Interviewer: A phenylalanine on a strand of the target, a putative bacterial acetyltransferase, meets both a strand and a loop of an 88-residue minibinder.

The target: MRDAYLANAQNWVWEEDGKLLGFVSIMEGRFLAAMFVAPKAVRRGIGKALMQYVQQRHPHLMLEVYQKNQPAIDFYHAQGFHIVDCAWQDETQLPTWIMSWPVVQTL

The starting binder: MSRIMELPPDAIVEGTLSYDPKKKIITLILTVIYEENGEIQVRREPFPFDPSKKKYLFPQQLTEFLLGLENKEDLEKAKKFNFSVLKQ

Predicted complex (target, then binder):
């Protein structure tokens, strides 16, 4: 029973005047488990700031995003992530992209 | 007034969705529970959004995940749930 909680994660919030306007969670030191920005605070750069904050503290990050969530895909591309794989989510019956940061030149 | 704050490692973070069928608005309620200076802090922040709008960066992902909007699922059937992004 763990779908409600992000145990064993590092969690940061954007707080402003006693309100939470954004949230980011990193699991296992490398997986971006969740990121939210309050709808009324979109375009204030909170998502970018939270992302830059965790990118400064983690040398590599990976995430999974639904393929139909184009706004999130666009945001992650703008933050330097790139698609490296795809997956199928059995719970929702929807396909996802696996995205990785930073971009690595051919080894 | 710090803008970015790291939560303690034992913090509980829970997302709950609710649906208002009259207004056709989904509200994500983020609940954060943690201990600070020996006291339990409980923070609850509502994030209302209109699922018919395309400008939501993150709640839209949860909305599509939970409501099955691609399958024309009735939004009135949206239910309270605890979100899970990964294994946790």
């Amino acid at each position: 029973m763990r779908d409600a909680y992000l145990a064993n994660a590092q969690n940061w919030v954007w707080e402003e005047d006693g309100k939470l306007l954004g949230f980011v969670s990193i699991m296992e030191g490398r997986f971006l488990a969740a990121m939210f920005v309050a709808p009324k605070a979109v375009r204030r750069g909170i998502g970018k700031a939270l992302m830059q904050y965790v990118q400064q503290r983690h040398p590599h990050l990976m995430l999974e995003v639904y393929q139909k969530n184009q706004p999130a895909i666009d945001f992650y591309h703008a933050q330097g992530f790139h698609i490296v794989d795809c997956a199928w989510q059995d719970e929702t019956q929807l396909p996802t992209w696996i995205m990785s940061w930073p971009v690595v030149q051919t080894l | 007034m710090s803008r970015i704050m790291e939560l303690p490692p034992d913090a509980i973070v829970e997302g709950t969705l609710s649906y208002d069928p009259k207004k056709k608005i989904i509200t994500l309620i983020l609940t954060v529970i943690y201990e600070e200076n020996g006291e339990i802090q409980v923070r609850r922040e509502p994030f209302p959004f209109d699922p018919s709008k395309k400008k939501y960066l993150f709640p839209q992902q949860l909305t599509e995940f939970l409501l099955g909007l691609e399958n024309k699922e009735d939004l009135e059937k949206a239910k309270k749930f605890n979100f899970s992004v990964l294994k946790q």

How do they fit together?

Designer: These structures and outcomes all come from computation, not measurement. That phenylalanine, F36, lies against binder L28 and F58. The binder's first strand also pairs with the target's backbone at V13 and E15. Each step makes replacements in the working design, the best variant so far.

Interviewer: What does L57E/N82R do?

Designer: It is predicted to be tolerated, without gain, so the start stays. Glutamate keeps the leucine's contact with target F75 but loses A72, while position 82 trades packing on target A4 for a backbone hydrogen bond with target R2. Opposing effects could be cancelling.

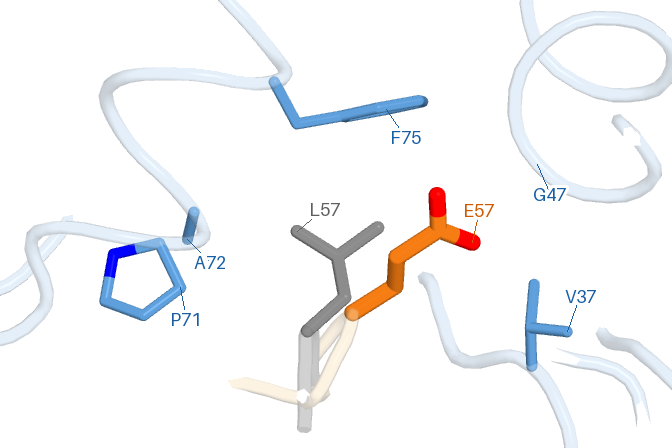
L57E near target A72 and F75, with the old side chain gray, the new one orange and target residues blue. Here and below, any dashes link polar atoms that lie close in one sampled model; only those that persist from model to model count as bonds in the text.

Interviewer: And I4Y/E6W?

Designer: That pair is predicted to be severely damaging. Binder I4 nestles among target W12, W14, L50 and Y53, and binder E6 rests on W12. The variant cannot be placed reliably, so crowding by the larger rings is only a guess.

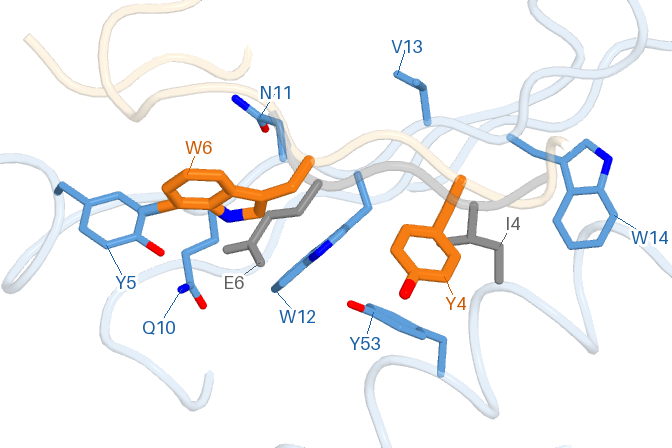
I4Y/E6W beside target W12, W14 and Y53.

Interviewer: How does G68N/V85Q fare?

Designer: It is predicted to be advantageous and becomes the working design. Helix position 68 has no consistent target contact before or after, and strand position 85 goes from grazing target L6 to grazing Y5. The contacts don't explain the gain.

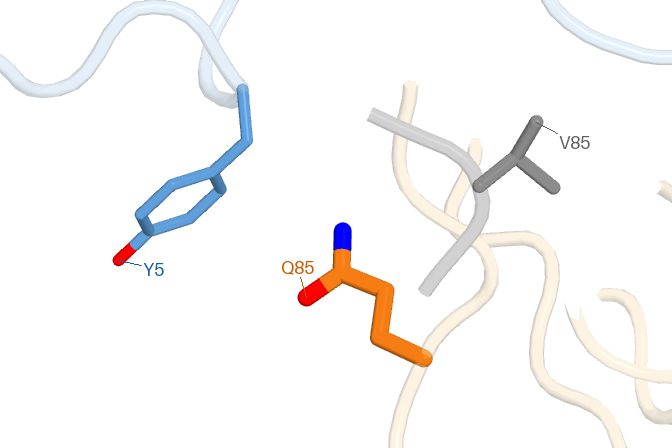
V85Q near target Y5, with the old binder overlaid on the new pose.

Interviewer: What about I4W/Y56M?

Designer: This step is predicted to be damaging. Tryptophan reaches target V13 and A49 but loses W12, while methionine keeps the tyrosine's contact with target P39. The bulky indole may fit the hydrophobic patch poorly, though either replacement could be responsible.

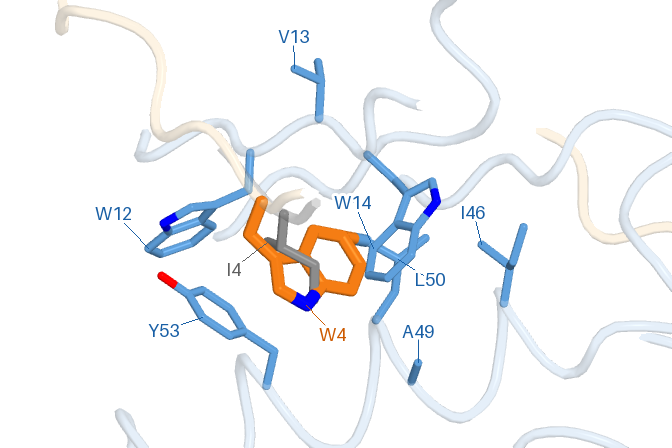
I4W among target W12, W14, A49 and Y53.

Interviewer: And E45H, on the fourth strand?

Designer: It is predicted to be highly damaging. Glutamate lies against target K19 and L20. Histidine hydrogen-bonds to the backbone of target G18 and L20 but leaves K19, and the binder shifts, separating its F49 from target P39. A negative charge may suit the neighboring lysine better.

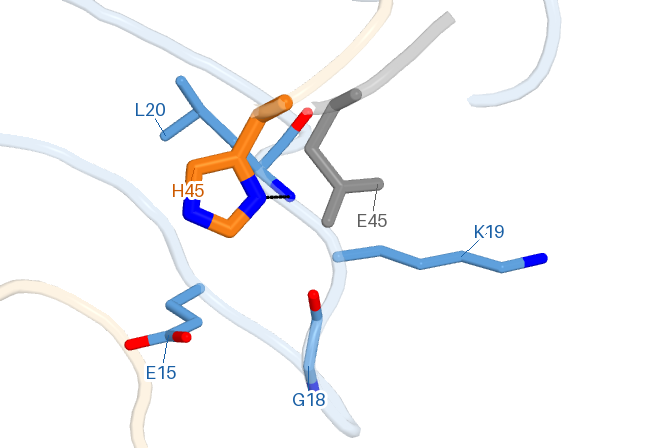
E45H beside target G18, K19 and L20.

Interviewer: What happens with E64G in the binder's helix?

Designer: Glycine is predicted to be advantageous, and it carries forward. Glutamate hydrogen-bonds to target Y66 and also touches T92, whereas glycine only skims them. Elsewhere, binder P59 meets target A34, and binder S84 and Q85 gain hydrogen bonds to target A9 and N8. Removing the side chain may let the binder settle better.

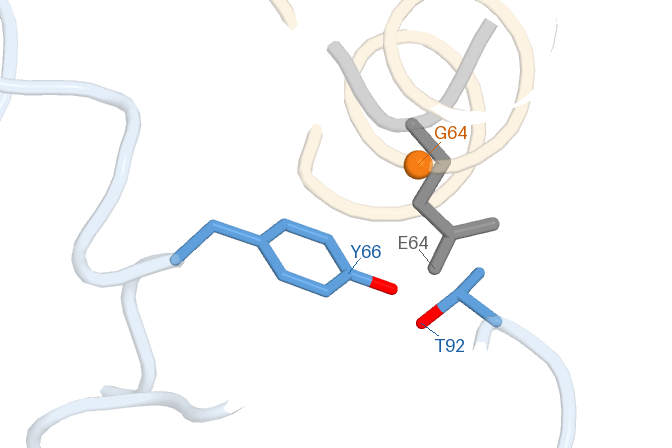
E64G near target Y66 and T92.

Interviewer: And L57S?

Designer: Serine is predicted to be severely damaging. In the working design, this loop leucine contacts target M35, V37, A72 and F75, and its backbone bonds with V37. Serine holds none of them steadily, the binder moves, and its L30 and F58 leave target F36. It is probably too small to anchor the loop, whereas the earlier glutamate still reaches F75.

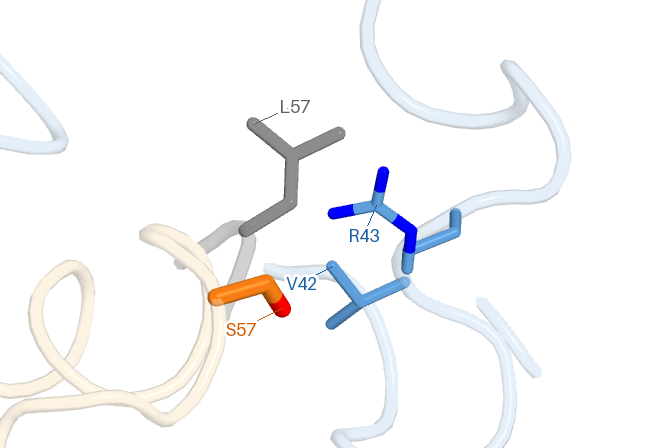
L57S near target V42 and R43, with the old binder overlaid on the new pose.

Interviewer: What comes of A78P?

Designer: It is predicted to be advantageous and joins the working design. Neither residue has a lasting target contact, although binder V13 gains target N11 and binder F47 loses target L20. Proline might stiffen its loop helpfully, but the contacts give no direct explanation.

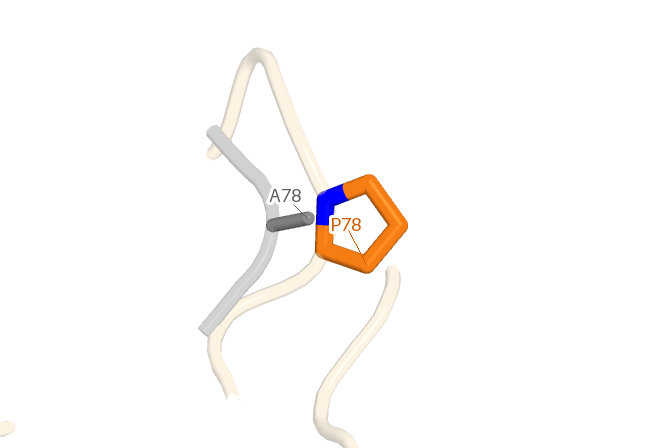
A78P, with no target residue close enough to draw.

Interviewer: How about Q60M?

Designer: Methionine is predicted to be tolerated and isn't kept. This helix glutamine hydrogen-bonds to the backbone of target E64 and leans on Y66. Methionine gives up the bond but lies against target E64, Y66, Q89 and T96, apparently an even exchange.

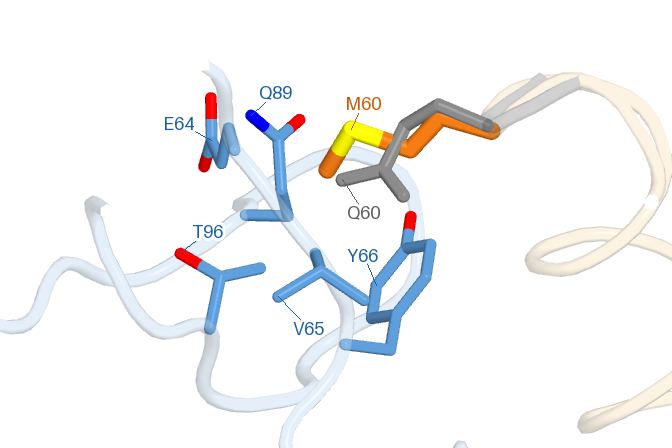
Q60M among target E64, Y66, Q89 and T96.

Interviewer: And L7H/P59F?

Designer: Together they are predicted to be strongly damaging. Histidine loses the leucine's backbone bond with target N11 and its packing on target V13. Phenylalanine keeps target A34 and F36 and bonds to M35 through its backbone, but loses the proline's contact with F23. Binder M1 also releases target D17, so frayed strand pairing may contribute.

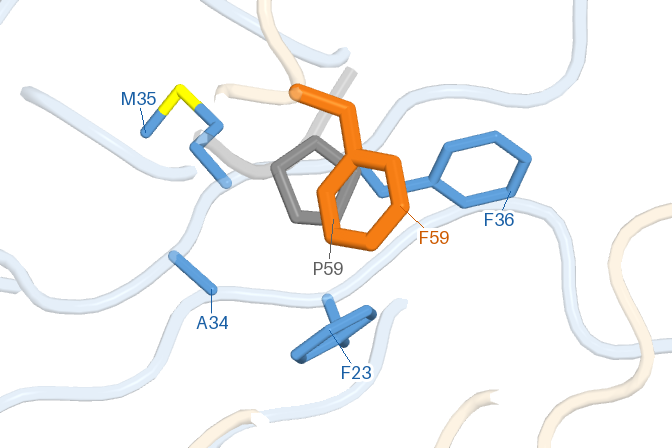
P59F beside target F23, A34, M35 and F36.

Interviewer: Where does I4L/L67Q land?

Designer: It is predicted to be damaging. Leucine at 4 retains target W14 and Y53 but misses W12 and L50. On the helix, glutamine hydrogen-bonds to target K68 and keeps L94 but leaves Y66. Both give up hydrophobic packing, so either could account for the result.

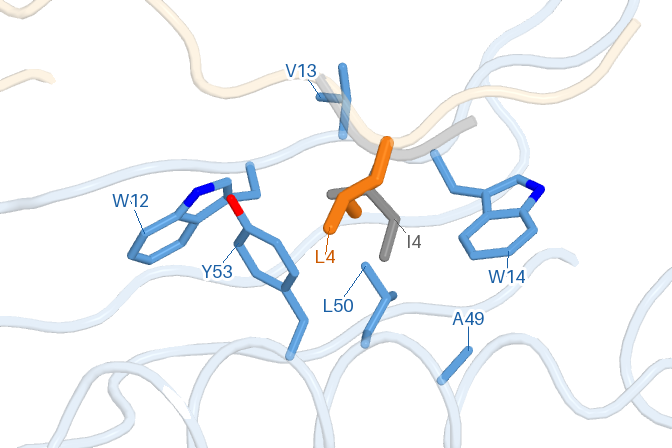
I4L among target W12, W14, L50 and Y53.

Interviewer: And the loop replacement F83I?

Designer: Isoleucine there is predicted to be damaging. Both side chains touch target F23, but binder V13 loses target N11, and binder V32 and R43 lose target L20. The aromatic ring may support the surrounding interface better than a branched chain.

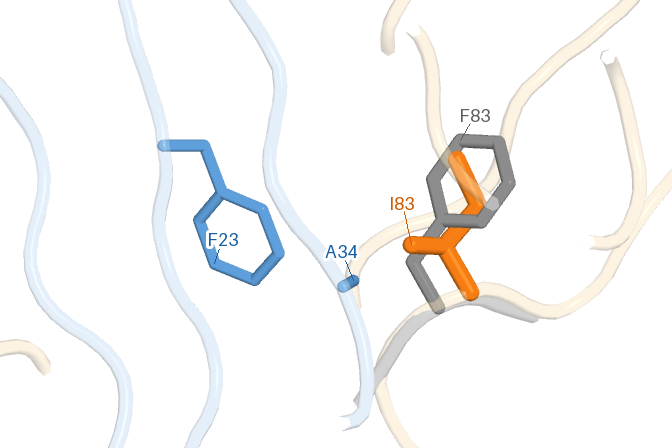
F83I near target F23 and A34.

Interviewer: What does K54G do?

Designer: It is predicted to be tolerated, leaving the working design unchanged. Lysine and glycine both merely brush target P71, so this loop side chain seems to contribute little.

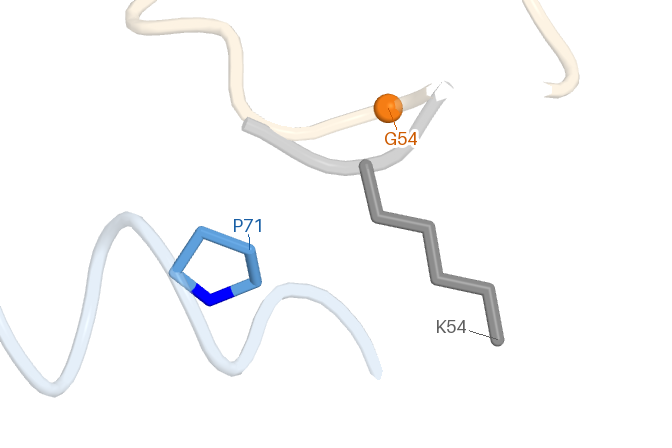
K54G near target P71.

Interviewer: And M1K/Q60Y?

Designer: This pair is predicted to be tolerated but isn't adopted. Position 1 holds target D17 through its backbone, which lysine does too. Tyrosine hydrogen-bonds to target E64 and rests on Y66 and T96, much like the glutamine with some extra reach.

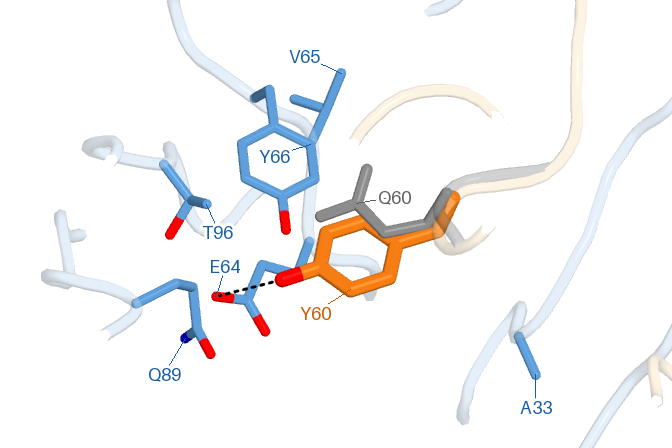
Q60Y beside target E64, Y66 and T96.

Interviewer: How does V13R, on the binder's second strand, fare?

Designer: It is predicted to be damaging. Valine sits against target N11 and F23, while arginine finds no stable partner on the target. A long, charged chain probably suits that spot less than a compact, nonpolar one.

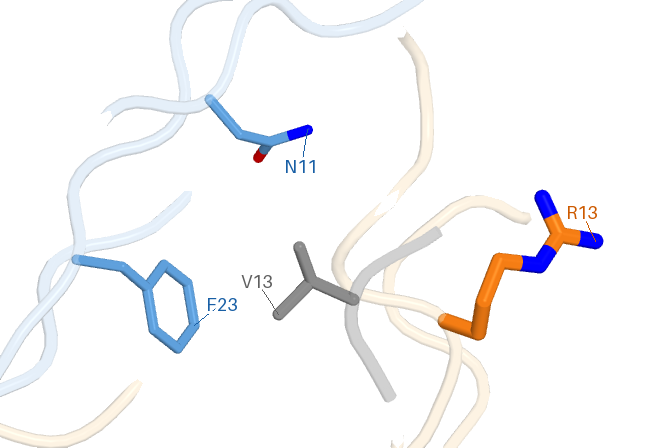
V13R near target N11 and F23.

Interviewer: What about F58R?

Designer: That replacement is predicted to be severely damaging. Phenylalanine covers target F36 and P39, and arginine holds neither. The binder shifts, and its L57 loses the backbone bond with target V37, suggesting that the ring helps seat the whole loop.

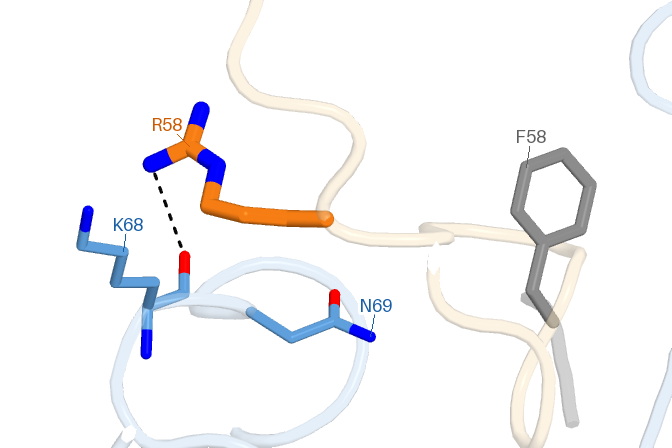
F58R near target K68 and N69, with the old binder overlaid on the new pose.

Interviewer: And Q60S?

Designer: Serine is predicted to be tolerated, and glutamine stays. Both hydrogen-bond to the backbone of target E64 and touch Y66, so a short polar chain appears sufficient.

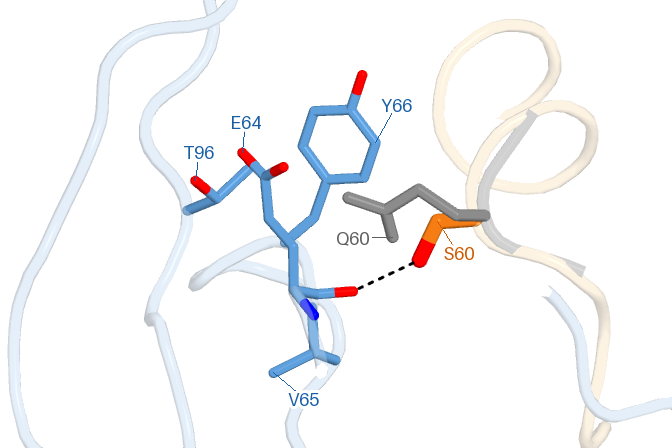
Q60S beside target E64 and Y66.

Interviewer: Which design is best overall?

Designer: The one carrying E64G/G68N/A78P/V85Q, predicted to be far better than the start, with a confidently modelled interface.

Its sequence: MSRIMELPPDAIVEGTLSYDPKKKIITLILTVIYEENGEIQVRREPFPFDPSKKKYLFPQQLTGFLLNLENKEDLEKPKKFNFSQLKQ

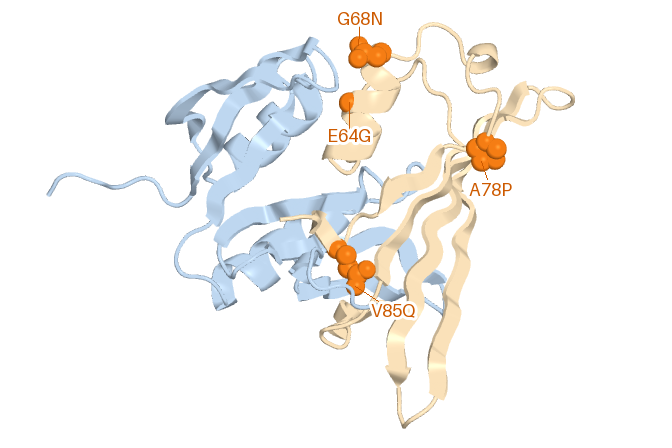
The final complex, with the target pale blue, the binder pale orange and side chains that differ from the start as orange spheres.

Interviewer: So what does this target want from a binder?

Designer: The predictions favor backbone pairing along the binder's first strand, with isoleucine at 4 against target W12, W14, L50 and Y53, although every alternative there comes with a second replacement. They also favor a hydrophobic loop, with binder L57 and F58 spanning target M35 to P39. Target F23 appears to prefer valine at binder 13 and an aromatic ring at 83, and target K19 a glutamate at 45.

In the binder, glycine at 64, proline at 78 and the pair N68 and Q85 are favored despite little direct contact when introduced, and position 60 accepts varied side chains. The predictions argue against arginine at 13 or 58, serine at 57, histidine at 45, isoleucine at 83 and the pair L7H/P59F.